Scientist: The target is an endonuclease domain-containing protein from Acidihalobacter: MSAALKKRFGSAVTLQYRGAVAGRRFVLDAAIVQALIAIEVDGWQHHGRFLSDFKRDREKDRALTLAGWRVLRFTAGEIRGDVQKCVQVIERALWMNR

The starting design is a 78-residue minibinder: SKEERIKEEAKKAVIKIIKEHVKKGGSLFSLLQKLNEIFIKEIEKAEKEGSEEKALFAYAMRDSSSPVFVLEVKDKLQ

Predicted structure:
Amino acid sequence: MSAALKKRFGSAVTLQYRGAVAGRRFVLDAAIVQALIAIEVDGWQHHGRFLSDFKRDREKDRALTLAGWRVLRFTAGEIRGDVQKCVQVIERALWMNR
Amino acid sequence: SKEERIKEEAKKAVIKIIKEHVKKGGSLFSLLQKLNEIFIKEIEKAEKEGSEEKALFAYAMRDSSSPVFVLEVKDKLQ
């Protein structure tokens, strides 16, 4: 996905972005910072495995929302199946946001 | 299986929410925000109860709330 994002968005996309929430060490898989769009690819295995994971996921989601981020979250299956569709959806979301 | 049933129930719940939001003329990002708020509420319930089953349901809803799937459902409704 990273190569596809860089090919389409160039310098408008930042990979592994670390400045999303002041004073926190959250890392976004990618960001279009000027539009406050966070791009997250779900890891395989936070889904219902451990209760401790729920608190971390909830805290990140709330902090990003409070900081004004709009999160586009893709599953690993969607990326493997058609990464260009995921890129097109990001493009569509950017257009709709304007 | 029980897990498969929970995943199917979660997907149906998300589709219903998408359909209602589209009928109201809501935007993509307002819909994604609503789905995220519902996810947070469901995961809080799972945390409070120590329920892995409710956590599975919450994350299954999150998987069905991707913008790929949301737009796919929205486009079929016109």
């Amino acid at each position: 996905m990273s190569a596809a994002l860089k090919k389409r968005f160039g310098s408008a996309v930042t990979l592994q972005y670390r400045g999303a929430v002041a004073g926190r060490r959250f890392v976004l898989d990618a960001a279009i910072v000027q539009a406050l769009i966070a791009i997250e690819v779900d890891g395989w295995q936070h889904h219902g495995r451990f209760l401790s994971d729920f608190k971390r996921d909830r805290e990140k989601d709330r902090a990003l929302t409070l900081a004004g981020w709009r999160v586009l979250r893709f599953t690993a299956g969607e990326i493997r199946g058609d990464v260009q569709k995921c890129v097109q959806v990001i493009e569509r979301a950017l257009w709709m946001n304007r | 299986s029980k897990e498969e049933r929970i995943k199917e129930e979660a997907k149906k719940a998300v589709i219903k929410i998408i359909k209602e939001h589209v009928k109201k003329g809501g935007s993509l990002f307002s819909l994604l925000q609503k789905l995220n708020e519902i996810f947070i509420k469901e995961i809080e319930k799972a945390e409070k109860e120590g329920s892995e089953e409710k956590a599975l349901f919450a994350y299954a809803m999150r998987d069905s709330s991707s913008p790929v799937f949301v737009l796919e459902v929205k486009d079929k409704l016109q």

How does it sit?

Colleague: All structures and binding changes here are computed, and none is confirmed by measurement. The binder's second helix lays F29 against target I37, R70, L72 and A93, and I40, I43, E44 and E47 around target F54 and R58. Its third helix brings Y59 and R62 to target D57, while its fourth rests P67, V68 and L71 around target F74 and V89.

Scientist: I'm tempted to drop Y59S/V68M. Would that mean missing a better binder?

Colleague: No, predicted binding falls sharply. Serine at 59 loses tyrosine's contact with target H47 and hydrogen bond to D57. Methionine at 68 trades target F74 for V89. Either could be responsible.

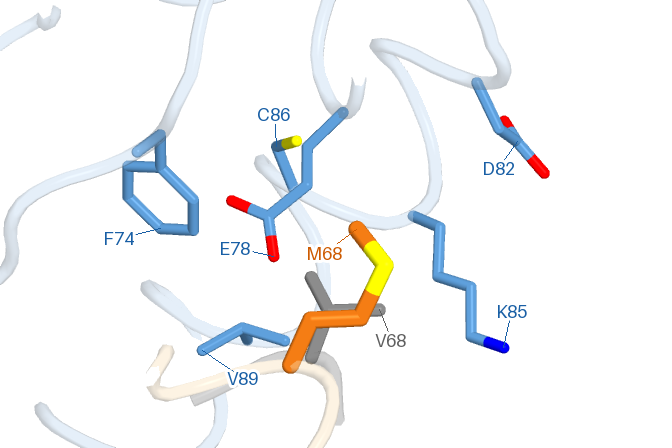
V68M near target F74, E78 and V89, with the old side chain gray, the new one orange and target residues blue. Dashes in these pictures mark polar contacts in a single prediction; the text goes by what most predictions agree on, which may be fewer bonds.

Scientist: True or false: F29E/V68G would cost the starting design some binding.

Colleague: True, a great deal in the prediction. No reliable pose emerges. Both mutations remove hydrophobic side chains, one from target L72 and one from F74, which plausibly undermines docking.

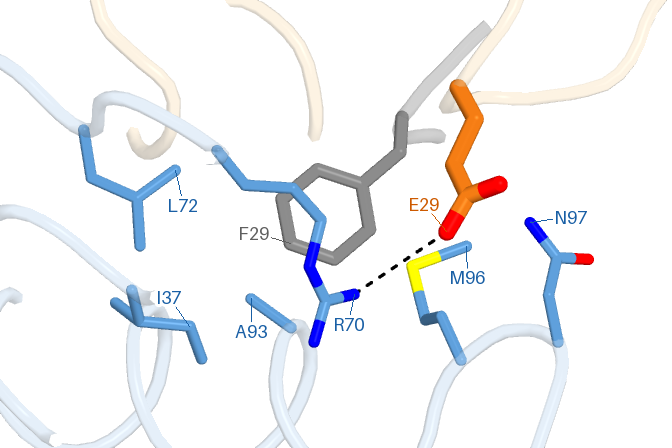
F29E near target I37, R70, L72 and A93.

Scientist: Could R62A/P67N give a tighter hold?

Colleague: No, the modelled hold is looser, and the binder shifts. Alanine gives up salt bridges to target D57 and D61. Asparagine hydrogen-bonds to the backbone of target R73 but loses proline's contacts with F74 and V89.

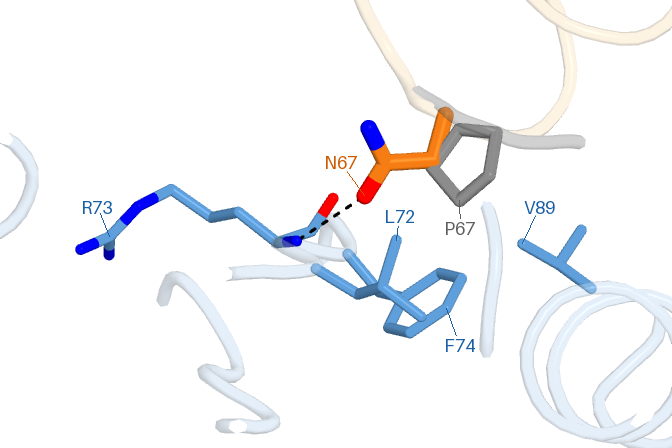
P67N near target L72, R73, F74 and V89.

Scientist: Would I miss a better binder by skipping F29M/P67A?

Colleague: No, predicted binding declines. Methionine keeps most of phenylalanine's neighbors but loses target I37. Alanine gains a backbone hydrogen bond with target R73 and loses V89. The thinner packing may outweigh that bond.

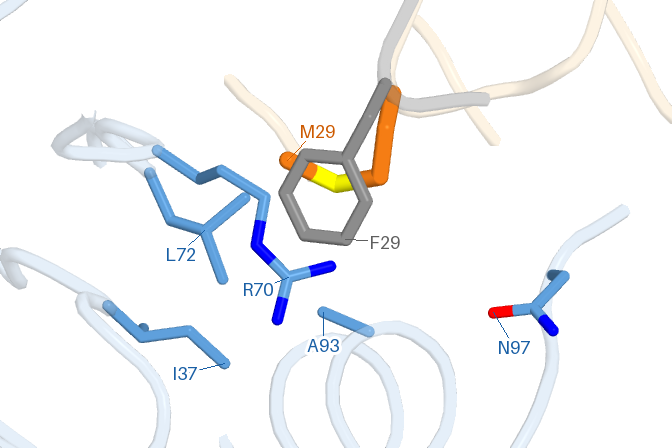
F29M near target I37, R70, L72 and A93.

Scientist: True or false: L56F/Y59R would cost binding.

Colleague: True, the predicted loss is large, with no dependable pose. Binder L56 has no steady target contact to lose, whereas Y59 lies against target H47 and F54. Removing that ring may matter, as with serine, though neither replacement comes alone.

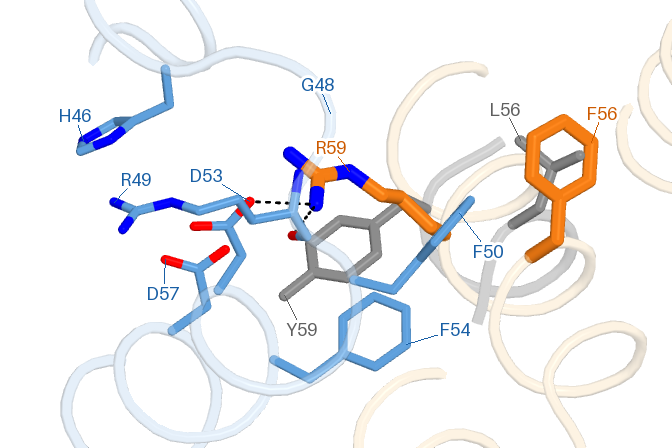
L56F/Y59R near target H46, F54 and D57.

Scientist: Could F29E/L31A tighten the hold?

Colleague: No, it is computed to be much looser. Glutamate forms a salt bridge with target R70 but abandons I37, L72 and A93, so charge seems a poor substitute for packing here. Binder position 31 makes no lasting target contact either way.

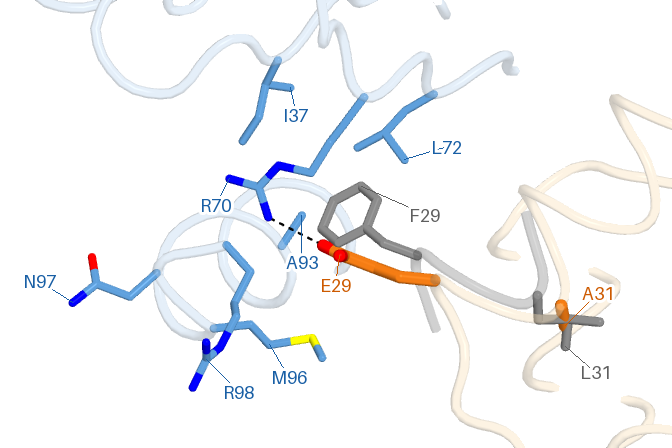
F29E/L31A near target I37, R70, L72 and A93.

Scientist: Would dropping E47K/D75F mean missing a better binder?

Colleague: No, predicted binding drops steeply, and the pose moves. Both mutations remove salt bridges, to target R58 and R92 respectively. Phenylalanine still touches R92, but lysine finds no steady partner, perhaps repelled by target K55 and R58.

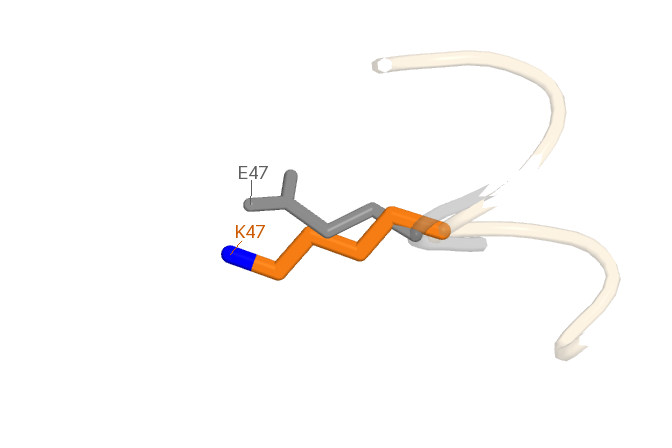
E47K, with the old binder laid onto the new pose and no target residue close enough to draw.

Scientist: True or false: V68Y/D75E would cost binding.

Colleague: False, predicted binding is about the same. Tyrosine touches target F74, E78, K85 and C86, just as valine does, and glutamate preserves the salt bridge to R92. The starting design remains the best so far.

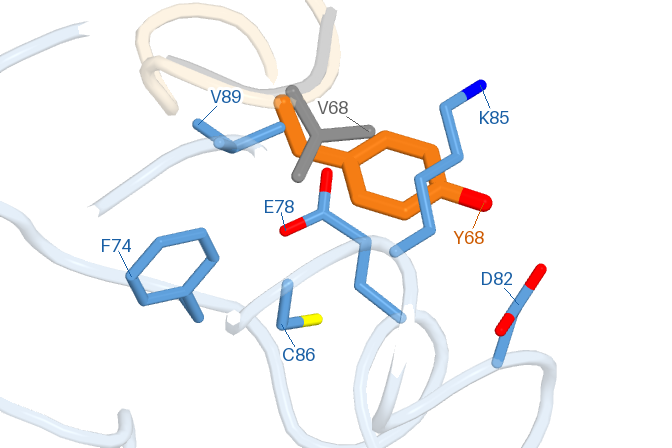
V68Y near target F74, E78, K85 and C86.

Scientist: Could L28A/F29P give a tighter hold?

Colleague: No, the prediction is a far looser hold and an uncertain pose. The pair removes side chains that cover target M96 and the L72 patch, and proline may also distort the binder's helix.

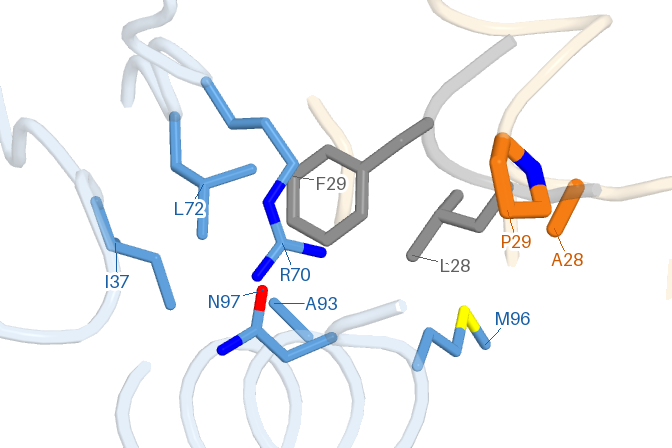
L28A/F29P near target L72, A93 and M96.

Scientist: I'm tempted to drop I40Y/D63N. Would I miss a better binder?

Colleague: Yes, keep it; it is predicted to bind better and becomes the best design so far. Tyrosine leaves target R62, keeps R58, reaches D57 and hydrogen-bonds to D61. Asparagine removes a negative charge near target D42, probably easing repulsion. Salt bridges rearrange too, with binder E37 gaining target R58 and E47 losing it. The two mutations' effects can't be separated.

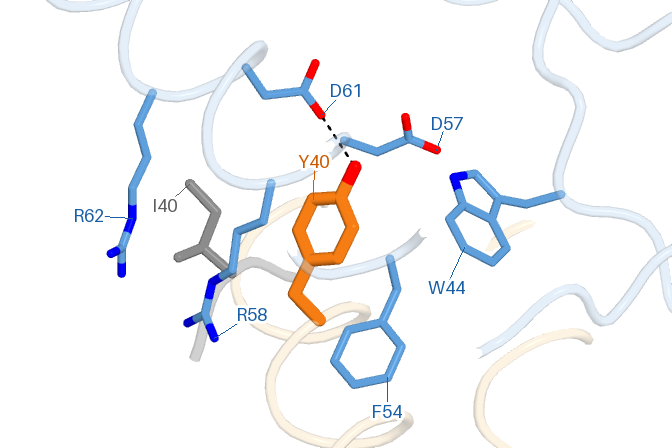
I40Y near target D57, R58, D61 and R62.

Scientist: True or false: adding L28F/L56P would cost binding.

Colleague: False, modelled binding is retained. Phenylalanine extends from target M96 to L72 and V89, while proline loses the contact leucine now makes with target H46. These may offset each other, and neither is kept.

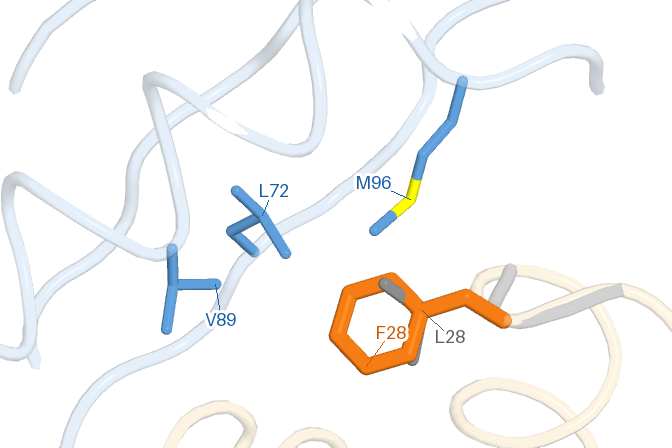
L28F near target L72, V89 and M96.

Scientist: Could S27Q/E44M give a tighter hold?

Colleague: Yes, the predicted hold is tighter, making this the best design so far. Methionine trades a salt bridge with target R58 for packing against L51, F54, K55 and R58, whose nonpolar portions suit a flexible hydrophobic chain. Binder position 27 has no steady contact before or after, so methionine is the likelier contributor.

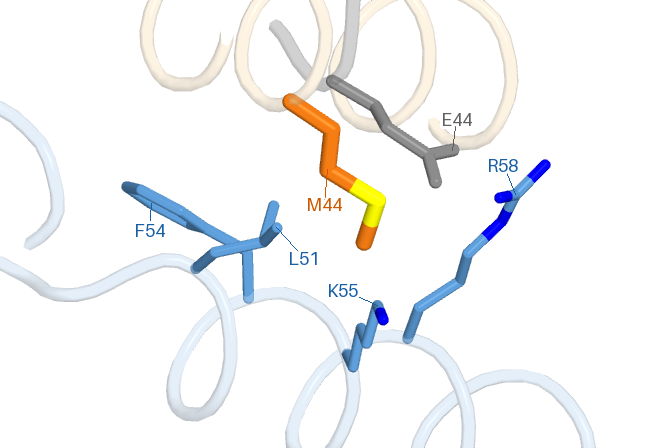
E44M near target L51, F54, K55 and R58.

Scientist: Would leaving out N36T/R62H mean missing a better binder?

Colleague: No, computed binding is much weaker. Binder R62 now forms a salt bridge with target D42 and lies against W44; histidine keeps only a hydrogen bond to D42. Threonine loses asparagine's hydrogen bond to target D61, and binder Y40 loses its own.

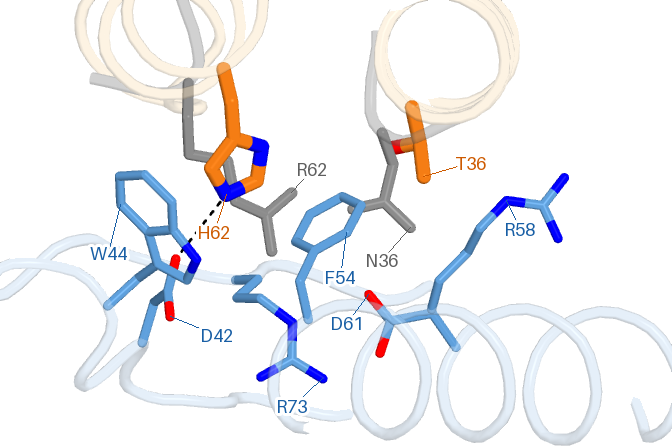
N36T/R62H near target D42, W44, R58 and D61.

Scientist: True or false: Y40L/R62K would cost binding.

Colleague: True, the predicted cost is heavy. Leucine packs against target F54 and R58 but cannot hydrogen-bond to D61. Lysine, though still positive, leaves target D42 and W44 and only grazes F54, suggesting that charge alone is insufficient.

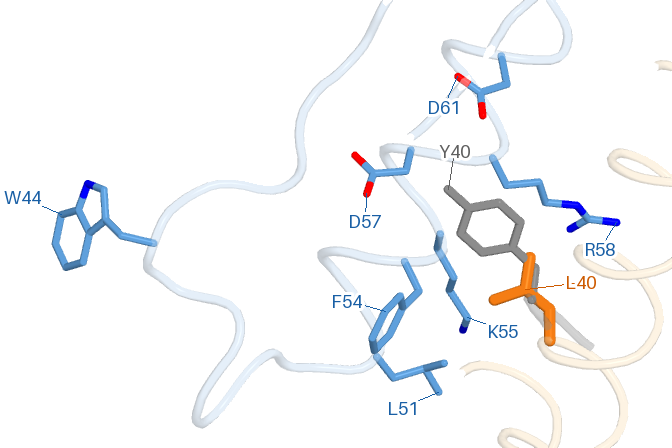
Y40L near target F54, D57, R58 and D61.

Scientist: Could E37Q/R62L tighten the hold?

Colleague: No, the modelled hold is far looser, and the binder shifts. Glutamine forfeits salt bridges to target R58 and R62. Leucine exchanges target D42 and W44 for F54, and the hydrogen bonds to D61 disappear again.

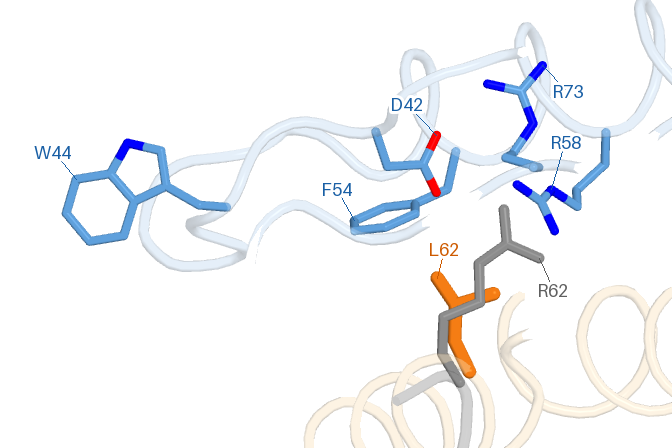
R62L near target D42, W44 and F54.

Scientist: Would I miss a better binder if I dropped F29Q/S66R?

Colleague: No, predicted binding suffers badly. Arginine turns serine's hydrogen bond with target E78 into a salt bridge, but glutamine retains only target R70. Uncovering target L72 and A93 is the likelier problem.

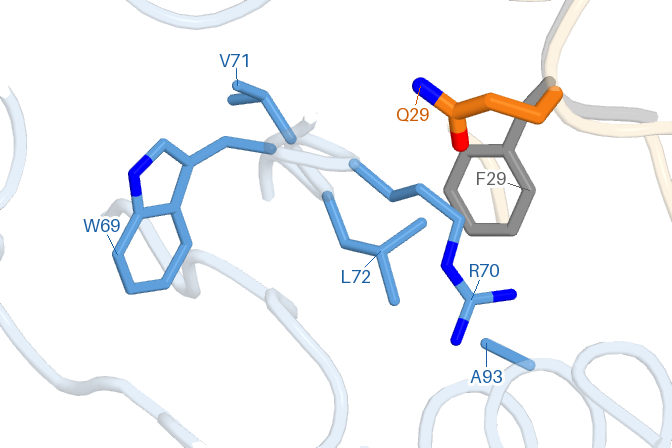
F29Q near target R70, L72 and A93.

Scientist: True or false: L28F/E47A would cost binding.

Colleague: False, it stays similar in the prediction, so we keep the best design so far. Phenylalanine again adds target L72, while alanine only brushes target L51 and F54. Binder E47 has no salt bridge in this design, which may make it dispensable.

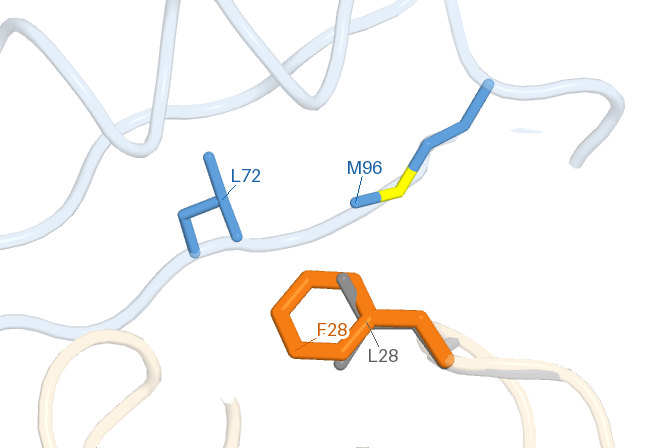
L28F near target L72 and M96.

Scientist: Could F39L/Y40W give a tighter hold?

Colleague: No, a looser one is expected. Leucine gains a contact with target F54, but tryptophan lies against F54, K55 and R58 and loses D57 and D61. Binder N36's hydrogen bond and E37's salt bridges also go, so the extra packing apparently fails to compensate.

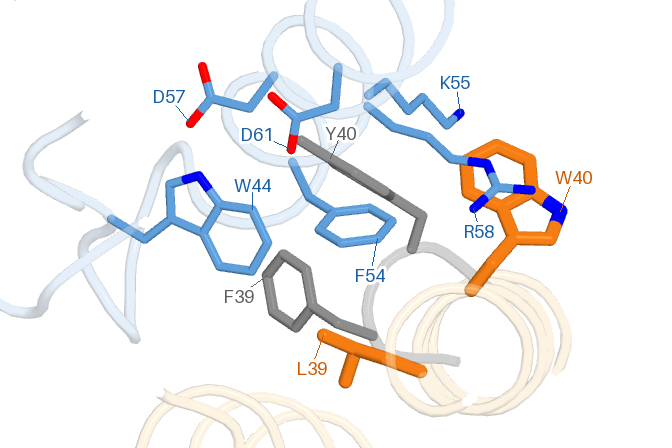
F39L/Y40W near target F54, K55, R58 and D61.

Scientist: I'm tempted to drop F29V/K48H. Would that mean missing a better binder?

Colleague: No, predicted binding is far weaker. Valine is hydrophobic but seemingly too short, touching target R70 and missing L72 and A93. Histidine also loses lysine's contact with target L51.

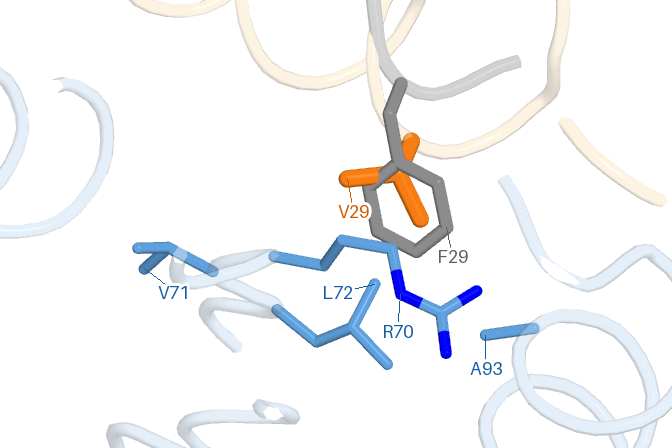
F29V near target R70, L72 and A93.

Scientist: Which design comes out best overall?

Colleague: The one carrying S27Q/I40Y/E44M/D63N, with a confidently modelled interface and better predicted binding than the start: SKEERIKEEAKKAVIKIIKEHVKKGGQLFSLLQKLNEIFYKEIMKAEKEGSEEKALFAYAMRNSSSPVFVLEVKDKLQ

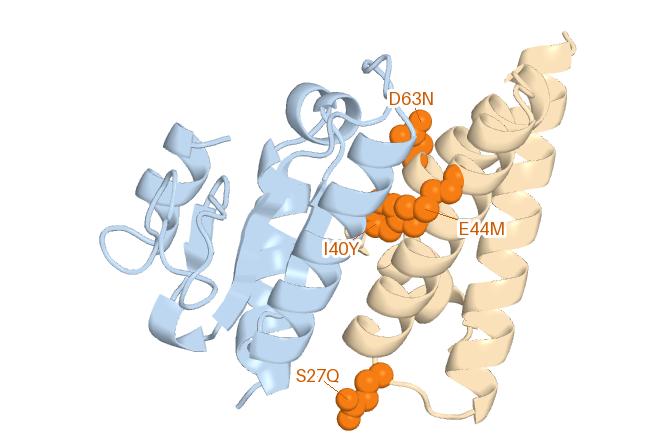
The final complex, with the target pale blue, the binder pale orange and side chains that differ from the start as orange spheres.

Scientist: So what does this target want from a binder?

Colleague: Mutations come in pairs, so single-position lessons are inferences. The predictions favor hydrophobic cover in two areas. Binder F29, P67, V68 and L71 cover the surface around target L72, F74, V89 and A93, while I43 and M44 meet target F54. Phenylalanine is preferred at 29 and tyrosine at 59, whereas 28 appears to accept phenylalanine and 68 tyrosine.

They also favor specific polar partners on the binder: Y40 and N36 for target D61, R62 for target D42 and W44, E37 for target R58 and R62, and an acid at 75 for target R92. Neutral asparagine at 63 seems to suit the acidic surroundings.

They disfavor replacing binder F29, P67 or R62, giving up Y40's hydroxyl, or putting a positive charge at 47, near the target's basic residues.